Side-chain swaps in a nanobody against a type 1 pili tip component

The target is a type 1 pili tip component from Gammaproteobacteria: MTSNLIKNMLADWEQKSTNAKEQVSTSIVLNKADLIKVDALAESYQLPAADLLANLINTALREVEVQIPYVAGTRVIRTEEGDPIYEDIGRTPGYLAAKARLKSGS

The starting nanobody, numbered sequentially along its chain, is: QVQLVESGGSLVQPGGSLRLSCAASGRTFYILSMGWFRQAPGKEREFVAAILLPKPITNYADSAKGRFTLSRDNTKNTVYLQMNSLKPDDTAVYYCAADDDLTVSSSESDYDYWGQGTQVTVSS

Structure prediction before any mutation:
């Protein structure tokens, strides 16, 4: 997978930035081999392993959001430059609704 | 790292139309959402419309539905707000907003980047 998001994340790490925002602590179970990679990257880039891991997760989630397929339905919801734009009947609308509900239930 | 520049605000008569533009520059590859808010004198800023950049999903405030149309030109990192059937109540400073999360939320706290605003005045 060639992703501009990953390339740009690595550029941020060169500048000692992991783009932290509002954070909470949680526990996760990782494959031993993956944790070794995280720790090796943290040593190589001279960044705290926890910050680097959080940024990796954030970057992966952003890529997931981009890659969820648009699935054109039959209903036109607007026109762009004369071309009809169809309702998305894929998973994105449900994901956005769930994310909004979870943010308001916090 | 992201700059938003609005344009197109003007004085128009009731029933008229305007097209607002918002161009994003800088680290725009991070931006997944763009939208419009407005603030009339003495009032709180309110949501107008938002659109996702990678997907054709939009959200419109009730006051905008049927009269305003949000569209995008991803090759120019620009969104447009076509405003038709303008009323004096639409008079406001219109602000472009953007975020690096995939959102069409009506909450201004969900948008990290903001433009300077463009004045729209609807009067006879």
């Amino acid at each position: 997978m060639t992703s501009n998001l990953i390339k740009n994340m690595l550029a941020d790490w060169e500048q000692k930035s992991t783009n932290a925002k509002e954070q909470v602590s949680t526990s996760i179970v990782l494959n031993k081999a993956d944790l070794i990679k995280v720790d090796a990257l943290a040593e190589s880039y001279q960044l705290p392993a926890a910050d680097l891991l959080a940024n990796l997760i954030n970057t992966a989630l952003r890529e997931v959001e981009v890659q969820i397929p648009y699935v054109a339905g039959t209903r036109v919801i607007r026109t762009e430059e004369g071309d009809p734009i169809y309702e998305d009947i894929g998973r994105t609308p449900g994901y956005l609704a769930a994310k909004a509900r979870l943010k308001s239930g916090s | 790292q992201v700059q938003l520049v609005e344009s197109g605000g003007s004085l128009v008569q009731p029933g008229g139309s305007l097209r607002l533009s918002c161009a994003a520059s800088g680290r725009t590859f991070y931006i997944l959402s763009m939208g419009w808010f407005r603030q009339a004198p003495g009032k709180e800023r309110e949501f107008v419309a938002a659109i996702l950049l990678p997907k054709p999903i939009t959200n419109y405030a009730d006051s905008a539905k049927g009269r305003f149309t949000l569209s995008r030109d991803n090759t120019k990192n620009t969104v447009y707000l076509q405003m038709n059937s303008l009323k004096p109540d639409d008079t406001a400073v219109y602000y472009c907003a953007a975020d690096d999360d995939l959102t069409v939320s009506s909450s201004e706290s969900d948008y990290d980047y903001w433009g300077q605003g463009t004045q729209v005045t609807v009067s006879s």

All structures and outcomes are computed rather than measured, with binding changes reflecting the interface score that a structure prediction model gives each variant.

1. The first candidate, p.Tyr30Glu/p.Asp112Tyr, scores level with the starting design, which remains the incumbent. In CDR1, Tyr30 packs against target Leu5 and Arg62 and hydrogen-bonds to target Asp12; glutamate keeps only a backbone bond to that arginine and brings like charge near the aspartate. In CDR3, Tyr112 forfeits a salt bridge to target Lys21. These contacts appear dispensable.

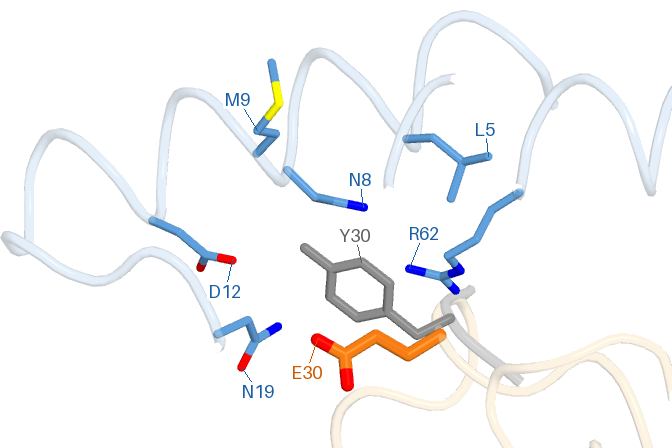
The p.Tyr30Glu swap near target Leu5, Asp12 and Arg62, with the old side chain gray, the new one orange and target residues blue. Throughout, dashed lines are the polar contacts of just the one model drawn; the text goes by what most predictions agree on, which may be fewer bonds.

2. With p.Leu32Phe/p.Leu52Ala/p.Leu102Met, computed binding holds steady, and the incumbent stays. Phe32 in CDR1 reaches target Arg62 as well as Val66, while Ala52 in CDR2 sheds a marginal contact. In CDR3, Met102 reproduces leucine's packing on target Glu65 and Leu96, plausibly because it is flexible and similar in size.

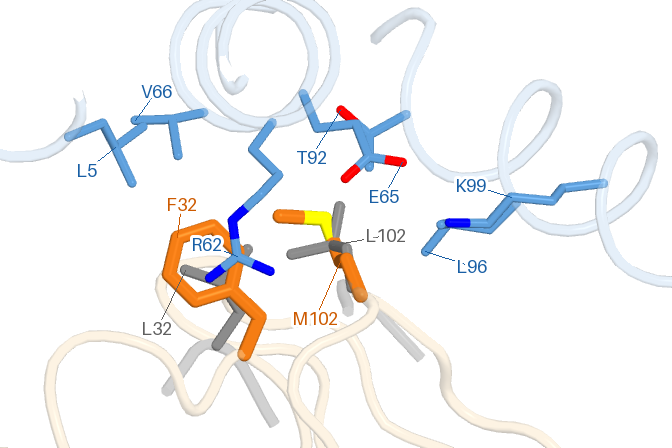
The p.Leu102Met and p.Leu32Phe swaps beside target Arg62, Glu65, Val66 and Leu96.

3. The pair p.Pro56Gln/p.Leu102Trp is far inferior by the score and is discarded. Pro56 in CDR2 rests on target Tyr70 and Ile85, and Leu102 on target Glu65 and Leu96, but the candidate cannot be placed reliably. Either losing proline's rigid ring or adding tryptophan's bulk could be responsible.

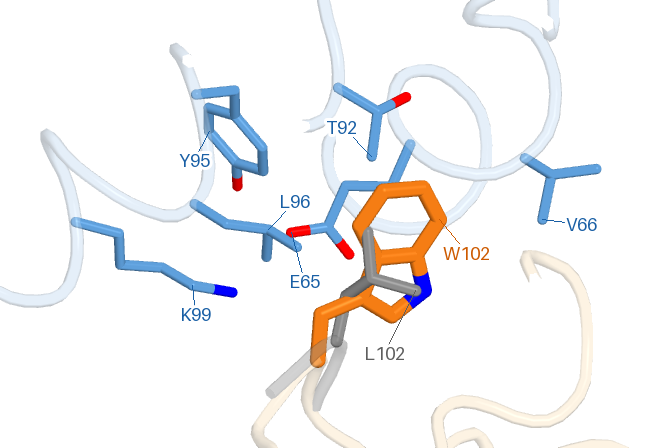
The p.Leu102Trp swap among target Glu65, Tyr95, Leu96 and Lys99.

4. Computed binding goes up with p.Pro54Lys/p.Asp101Glu/p.Thr103Asp, the new incumbent. In CDR3, Asp103 makes a salt bridge to target Lys103 where threonine had no stable partner. Glu101 gives up a bridge to target Lys99 but eases a like-charge approach to target Glu65. Lys54 in CDR2 grazes target Tyr70, and framework Arg19 now pairs with target Glu81. Better charge matching may explain the joint gain.

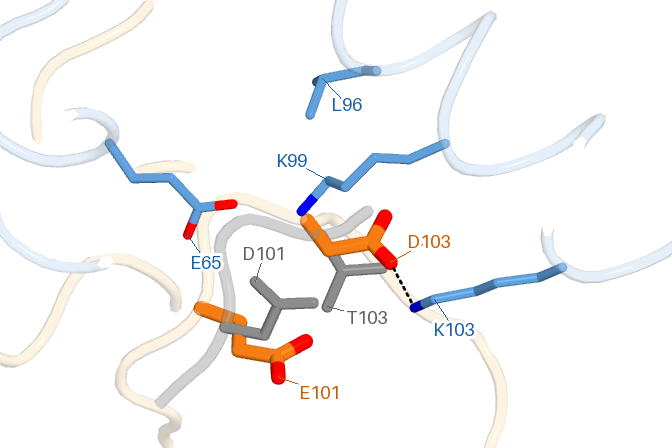
The p.Asp101Glu and p.Thr103Asp swaps near target Glu65, Lys99 and Lys103.

5. The candidate p.Lys55Arg/p.Asp100Tyr ties with the incumbent and is not kept. In CDR2, Arg55 preserves lysine's hydrogen bonds to target Thr92 and the Ile68 backbone. In CDR3, Tyr100 packs against target Arg62 instead of forming a salt bridge, suggesting that an acid is optional here.

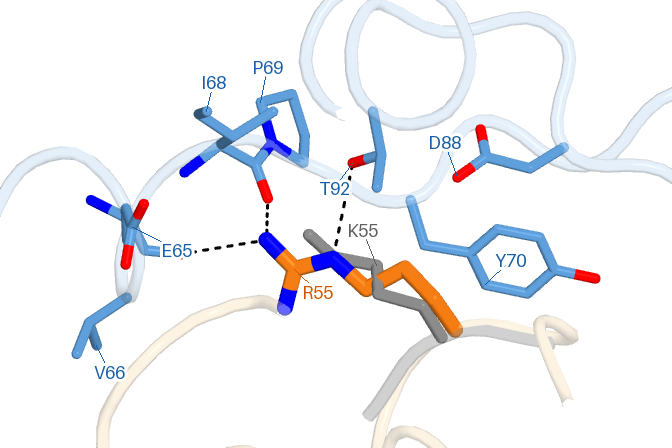
The p.Lys55Arg swap beside target Glu65, Ile68, Tyr70 and Thr92.

6. For p.Thr28Ser/p.Lys55Arg/p.Asp103Thr, computed binding goes down, so the incumbent stands. Position 28 has no stable contact either way, and Arg55 again mimics lysine. Thr103 cannot retain the salt bridge to target Lys103, the likeliest cost, even though binder Asp110 takes over that partner.

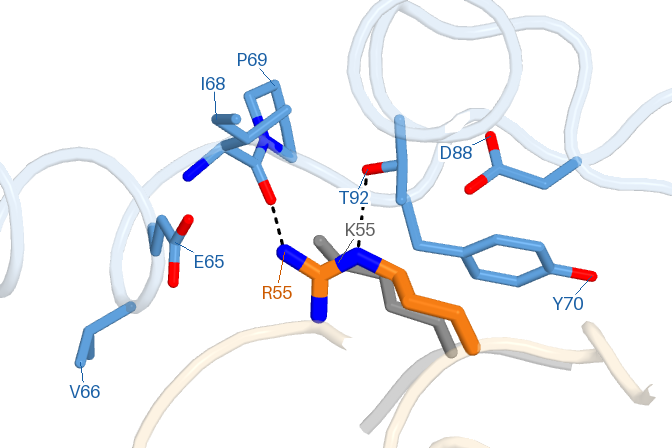
The p.Lys55Arg swap near target Ile68, Tyr70 and Thr92.

7. The triple swap p.Phe29Leu/p.Leu32Phe/p.Asp103Gly proves far inferior by the score and is dropped. Leu29 gains packing on target Asn4, and Phe32 trades target Glu65 for Arg62. Gly103 loses the bridge to target Lys103 and may loosen CDR3. Binder Arg19 also parts from target Glu81, so the changes extend beyond the swapped sites.

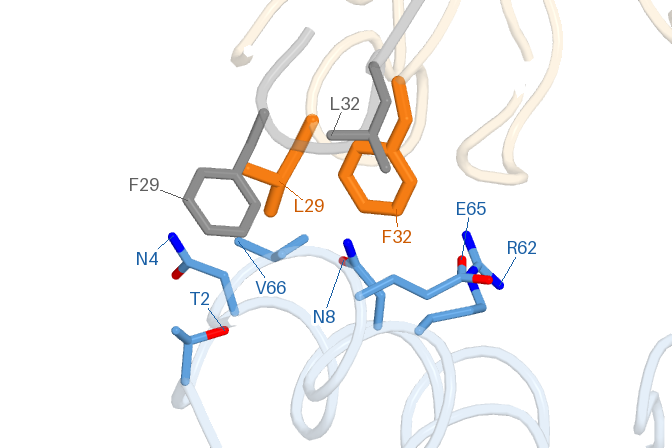
The p.Leu32Phe and p.Phe29Leu swaps near target Asn4, Arg62 and Val66.

8. Computed binding is essentially unchanged by p.Tyr30Val/p.Asp100Gln, and neither swap is retained. The smaller Val30 relinquishes tyrosine's contacts with target Asn4 and Leu5. Gln100 hydrogen-bonds to and packs against target Arg62, so a neutral amide apparently can substitute for the acid.

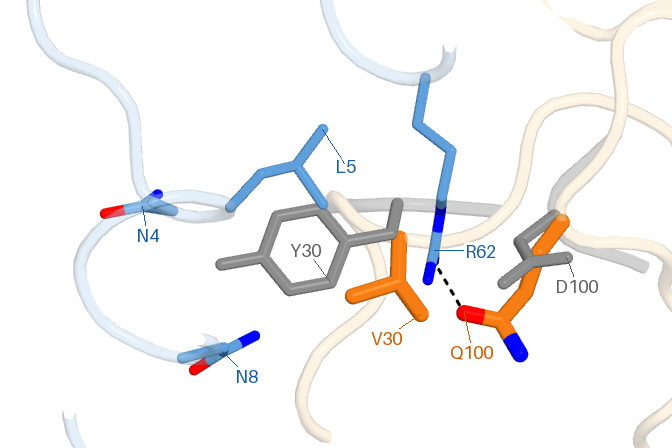
The p.Tyr30Val and p.Asp100Gln swaps beside target Asn4, Leu5 and Arg62.

9. The combination p.Leu32Ile/p.Leu52Tyr/p.Leu102Asn sends computed binding sharply down and is rejected. No dependable binding arrangement emerges. In the incumbent, Leu32 lies against target Glu65 and Val66, Leu52 skims target Leu96, and Leu102 nestles against target Glu65, Tyr95 and Leu96. Polar asparagine may suit that largely hydrophobic site poorly, although any of the three could contribute.

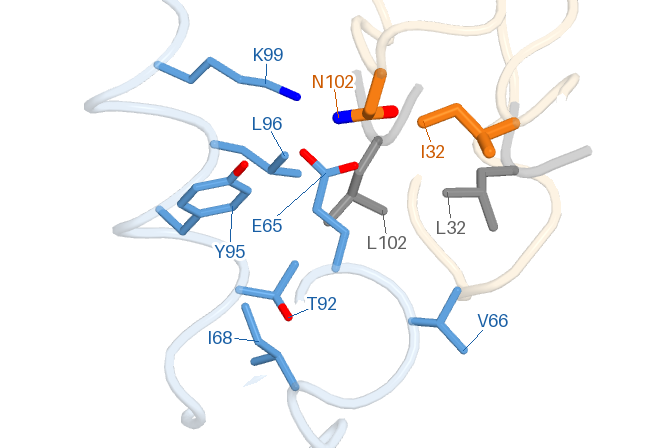
The p.Leu102Asn and p.Leu32Ile swaps near target Glu65, Val66, Tyr95 and Leu96.

10. The candidate p.Phe29Ser/p.Ile31Val/p.Asp100Glu is superior by the score and becomes the incumbent. Neither CDR1 position holds a stable contact before or after, and Glu100 maintains the salt bridge to target Arg62. Its longer side chain might reach more comfortably, but the contacts do not explain the gain.

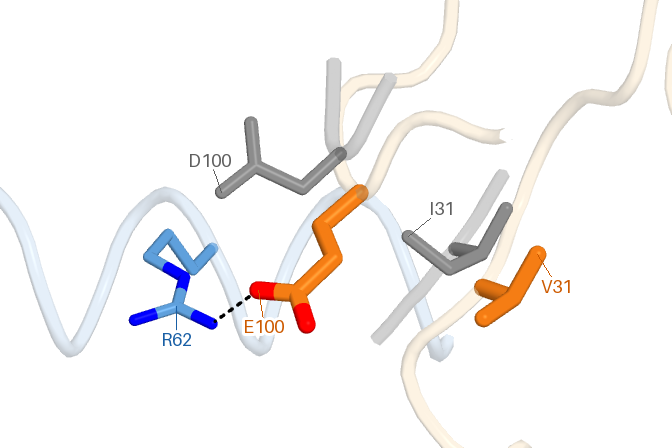
The p.Asp100Glu and p.Ile31Val swaps, shown with target Arg62.

11. With p.Tyr30Phe/p.Leu32Phe/p.Ile51Leu, computed binding goes down steeply, leaving the incumbent in place. Lacking a hydroxyl, Phe30 moves from target Asn4 and Leu5 toward Asn8. Phe32 again exchanges target Glu65 for Arg62, and Leu51 in CDR2 loses faint contacts. The nanobody shifts, breaking the bond from its Lys55 to target Thr92 and the bridge from its Arg19 to target Glu81, which may outweigh its new CDR1 contacts.

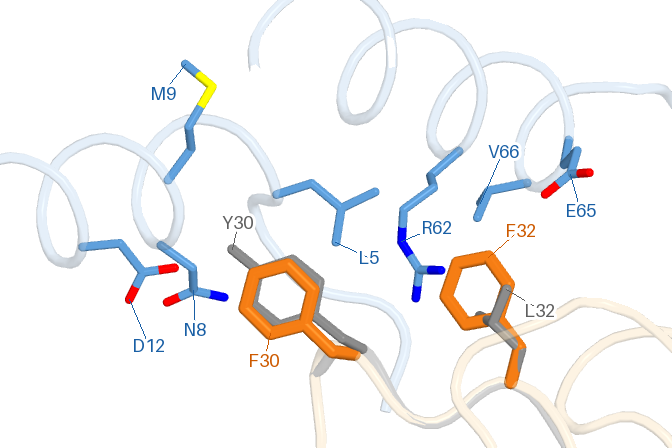
The p.Tyr30Phe and p.Leu32Phe swaps near target Leu5, Asn8, Arg62 and Val66, with the old binder superimposed on the new pose.

12. The swaps p.Tyr30Pro/p.Leu32Ile/p.Ile51Lys are far inferior by the score and are set aside. Pro30 only brushes target Leu5, Ile32 keeps target Val66 but loses Glu65, and Lys51 finds no lasting partner. Since glutamate and valine are tolerated at position 30, proline's backbone constraint or the accompanying swaps seem likelier causes than losing the aromatic ring.

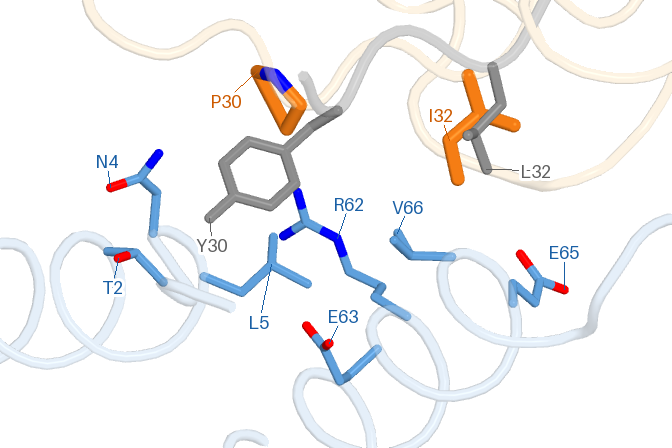
The p.Tyr30Pro and p.Leu32Ile swaps beside target Asn4, Leu5, Glu65 and Val66.

13. Computed binding goes down markedly for p.Lys54Gly/p.Leu102Phe, and the incumbent holds. Gly54 drops a slight contact with target Tyr70. Phe102 touches the same residues as leucine, target Glu65, Thr92, Tyr95 and Leu96, but loses the backbone hydrogen bond to the glutamate. The rigid ring may prevent the loop from seating as closely.

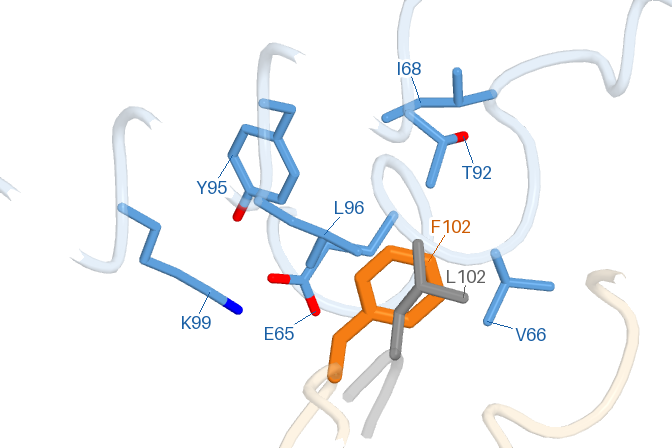
The p.Leu102Phe swap among target Glu65, Thr92, Tyr95 and Leu96.

14. The candidate p.Ser29Tyr/p.Lys54Gly/p.Thr58Leu scores on a par with the incumbent and is not adopted. Tyr29 adds hydrogen bonds to target Glu63 and Gln67, and Leu58 in CDR2 packs on target Arg78, while binder Tyr30 and Lys55 each lose some packing. Gly54 is tolerated in this company, pointing to Phe102 as the previous candidate's likelier liability.

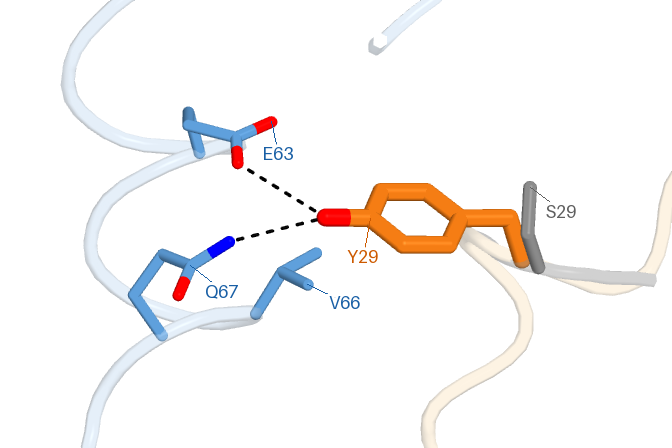
The p.Ser29Tyr swap near target Glu63, Val66 and Gln67.

15. By the score, p.Lys55Leu/p.Glu100Trp is far inferior, and both swaps are abandoned. Leu55 still packs on target Tyr70 and Thr92, but its side chain cannot hydrogen-bond. Trp100 replaces the salt bridge with packing on target Leu5 and Arg62. Because tyrosine is tolerated at 100, lost polarity at 55 is a plausible cause, though tryptophan's size may also matter.

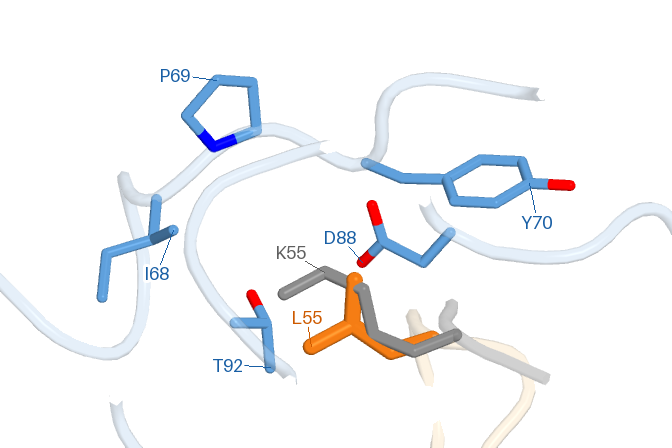
The p.Lys55Leu swap beside target Ile68, Tyr70 and Thr92.

16. With p.Lys55Ser/p.Ser107Asp, computed binding goes up, making this the incumbent. Ser55 gives up lysine's contacts and hydrogen-bonds to target Asp88. Binder Lys54 now bonds to the target Val66 backbone, while binder Pro56 and Ile57 gain packing on target Ile85 and Thr92, respectively. A small polar residue may let CDR2 settle closer. Position 107 in CDR3 makes no stable contact either way, but an indirect contribution remains possible.

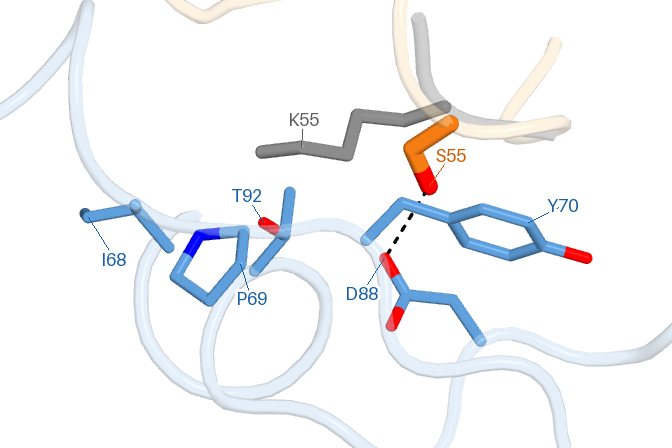
The p.Lys55Ser swap near target Tyr70, Asp88 and Thr92.

17. The candidate p.Leu52Tyr/p.Thr58Ser/p.Leu102Val is far inferior by the score and is not kept. Tyr52 packs on target Thr92 and bonds to the target Glu65 backbone, while the shorter Val102 no longer reaches that threonine. Ser58 still just grazes target Arg78. Framework Ser71 and Tyr80 lose target Glu81, suggesting that the altered fit disturbs a distant part of the interface.

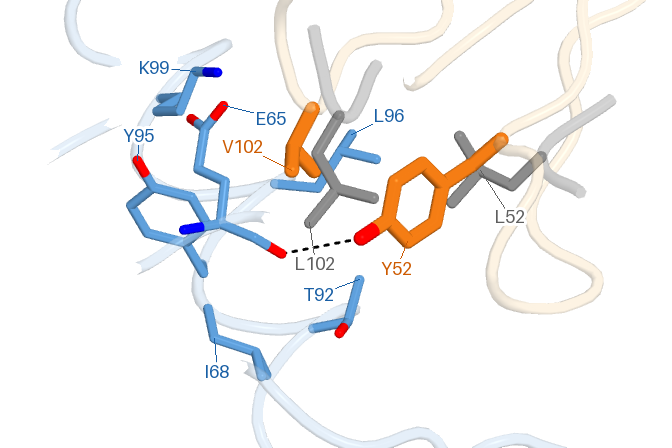
The p.Leu102Val and p.Leu52Tyr swaps near target Glu65, Thr92 and Leu96.

The best design is candidate 16, which carries the swaps of candidates 4, 10 and 16. It is far superior to the start by the score, with a confidently predicted interface.

Its sequence is: QVQLVESGGSLVQPGGSLRLSCAASGRTSYVLSMGWFRQAPGKEREFVAAILLKSPITNYADSAKGRFTLSRDNTKNTVYLQMNSLKPDDTAVYYCAADEELDVSSDESDYDYWGQGTQVTVSS

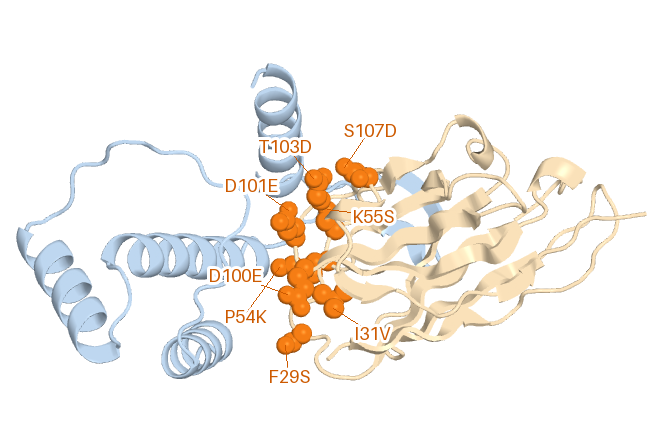
The final complex, with the target pale blue, the binder pale orange and side chains differing from the start as orange spheres.

For this target, the predictions favor a medium-sized, flexible hydrophobic residue at binder position 102, against target Glu65, Thr92, Tyr95 and Leu96. Leucine serves and methionine is tolerated. They also favor retaining binder Leu32 against target Glu65 and Val66, Pro56 against target Tyr70, Ile77 and Ile85, and Ile57 against target Thr92, Pro93 and Leu96.

Around this packing, they favor an acid at binder position 103 for target Lys103 and a hydrogen-bonding side chain at 55, where serine reaches target Asp88. Binder Lys54 bonds to the target backbone, and framework Arg19, Ser71, Arg72 and Tyr80 engage target Glu80 and Glu81. Binder positions 30 and 100 are more forgiving, with tyrosine by target Asn4 and Leu5 and glutamate by target Arg62 in the best design.

The predictions argue against aromatic, polar or shorter residues at binder position 102, against losing the acid at 103, and against leucine at 55, isoleucine at 32 or tyrosine at 52. Every swap is tested alongside others, so these preferences remain inferences.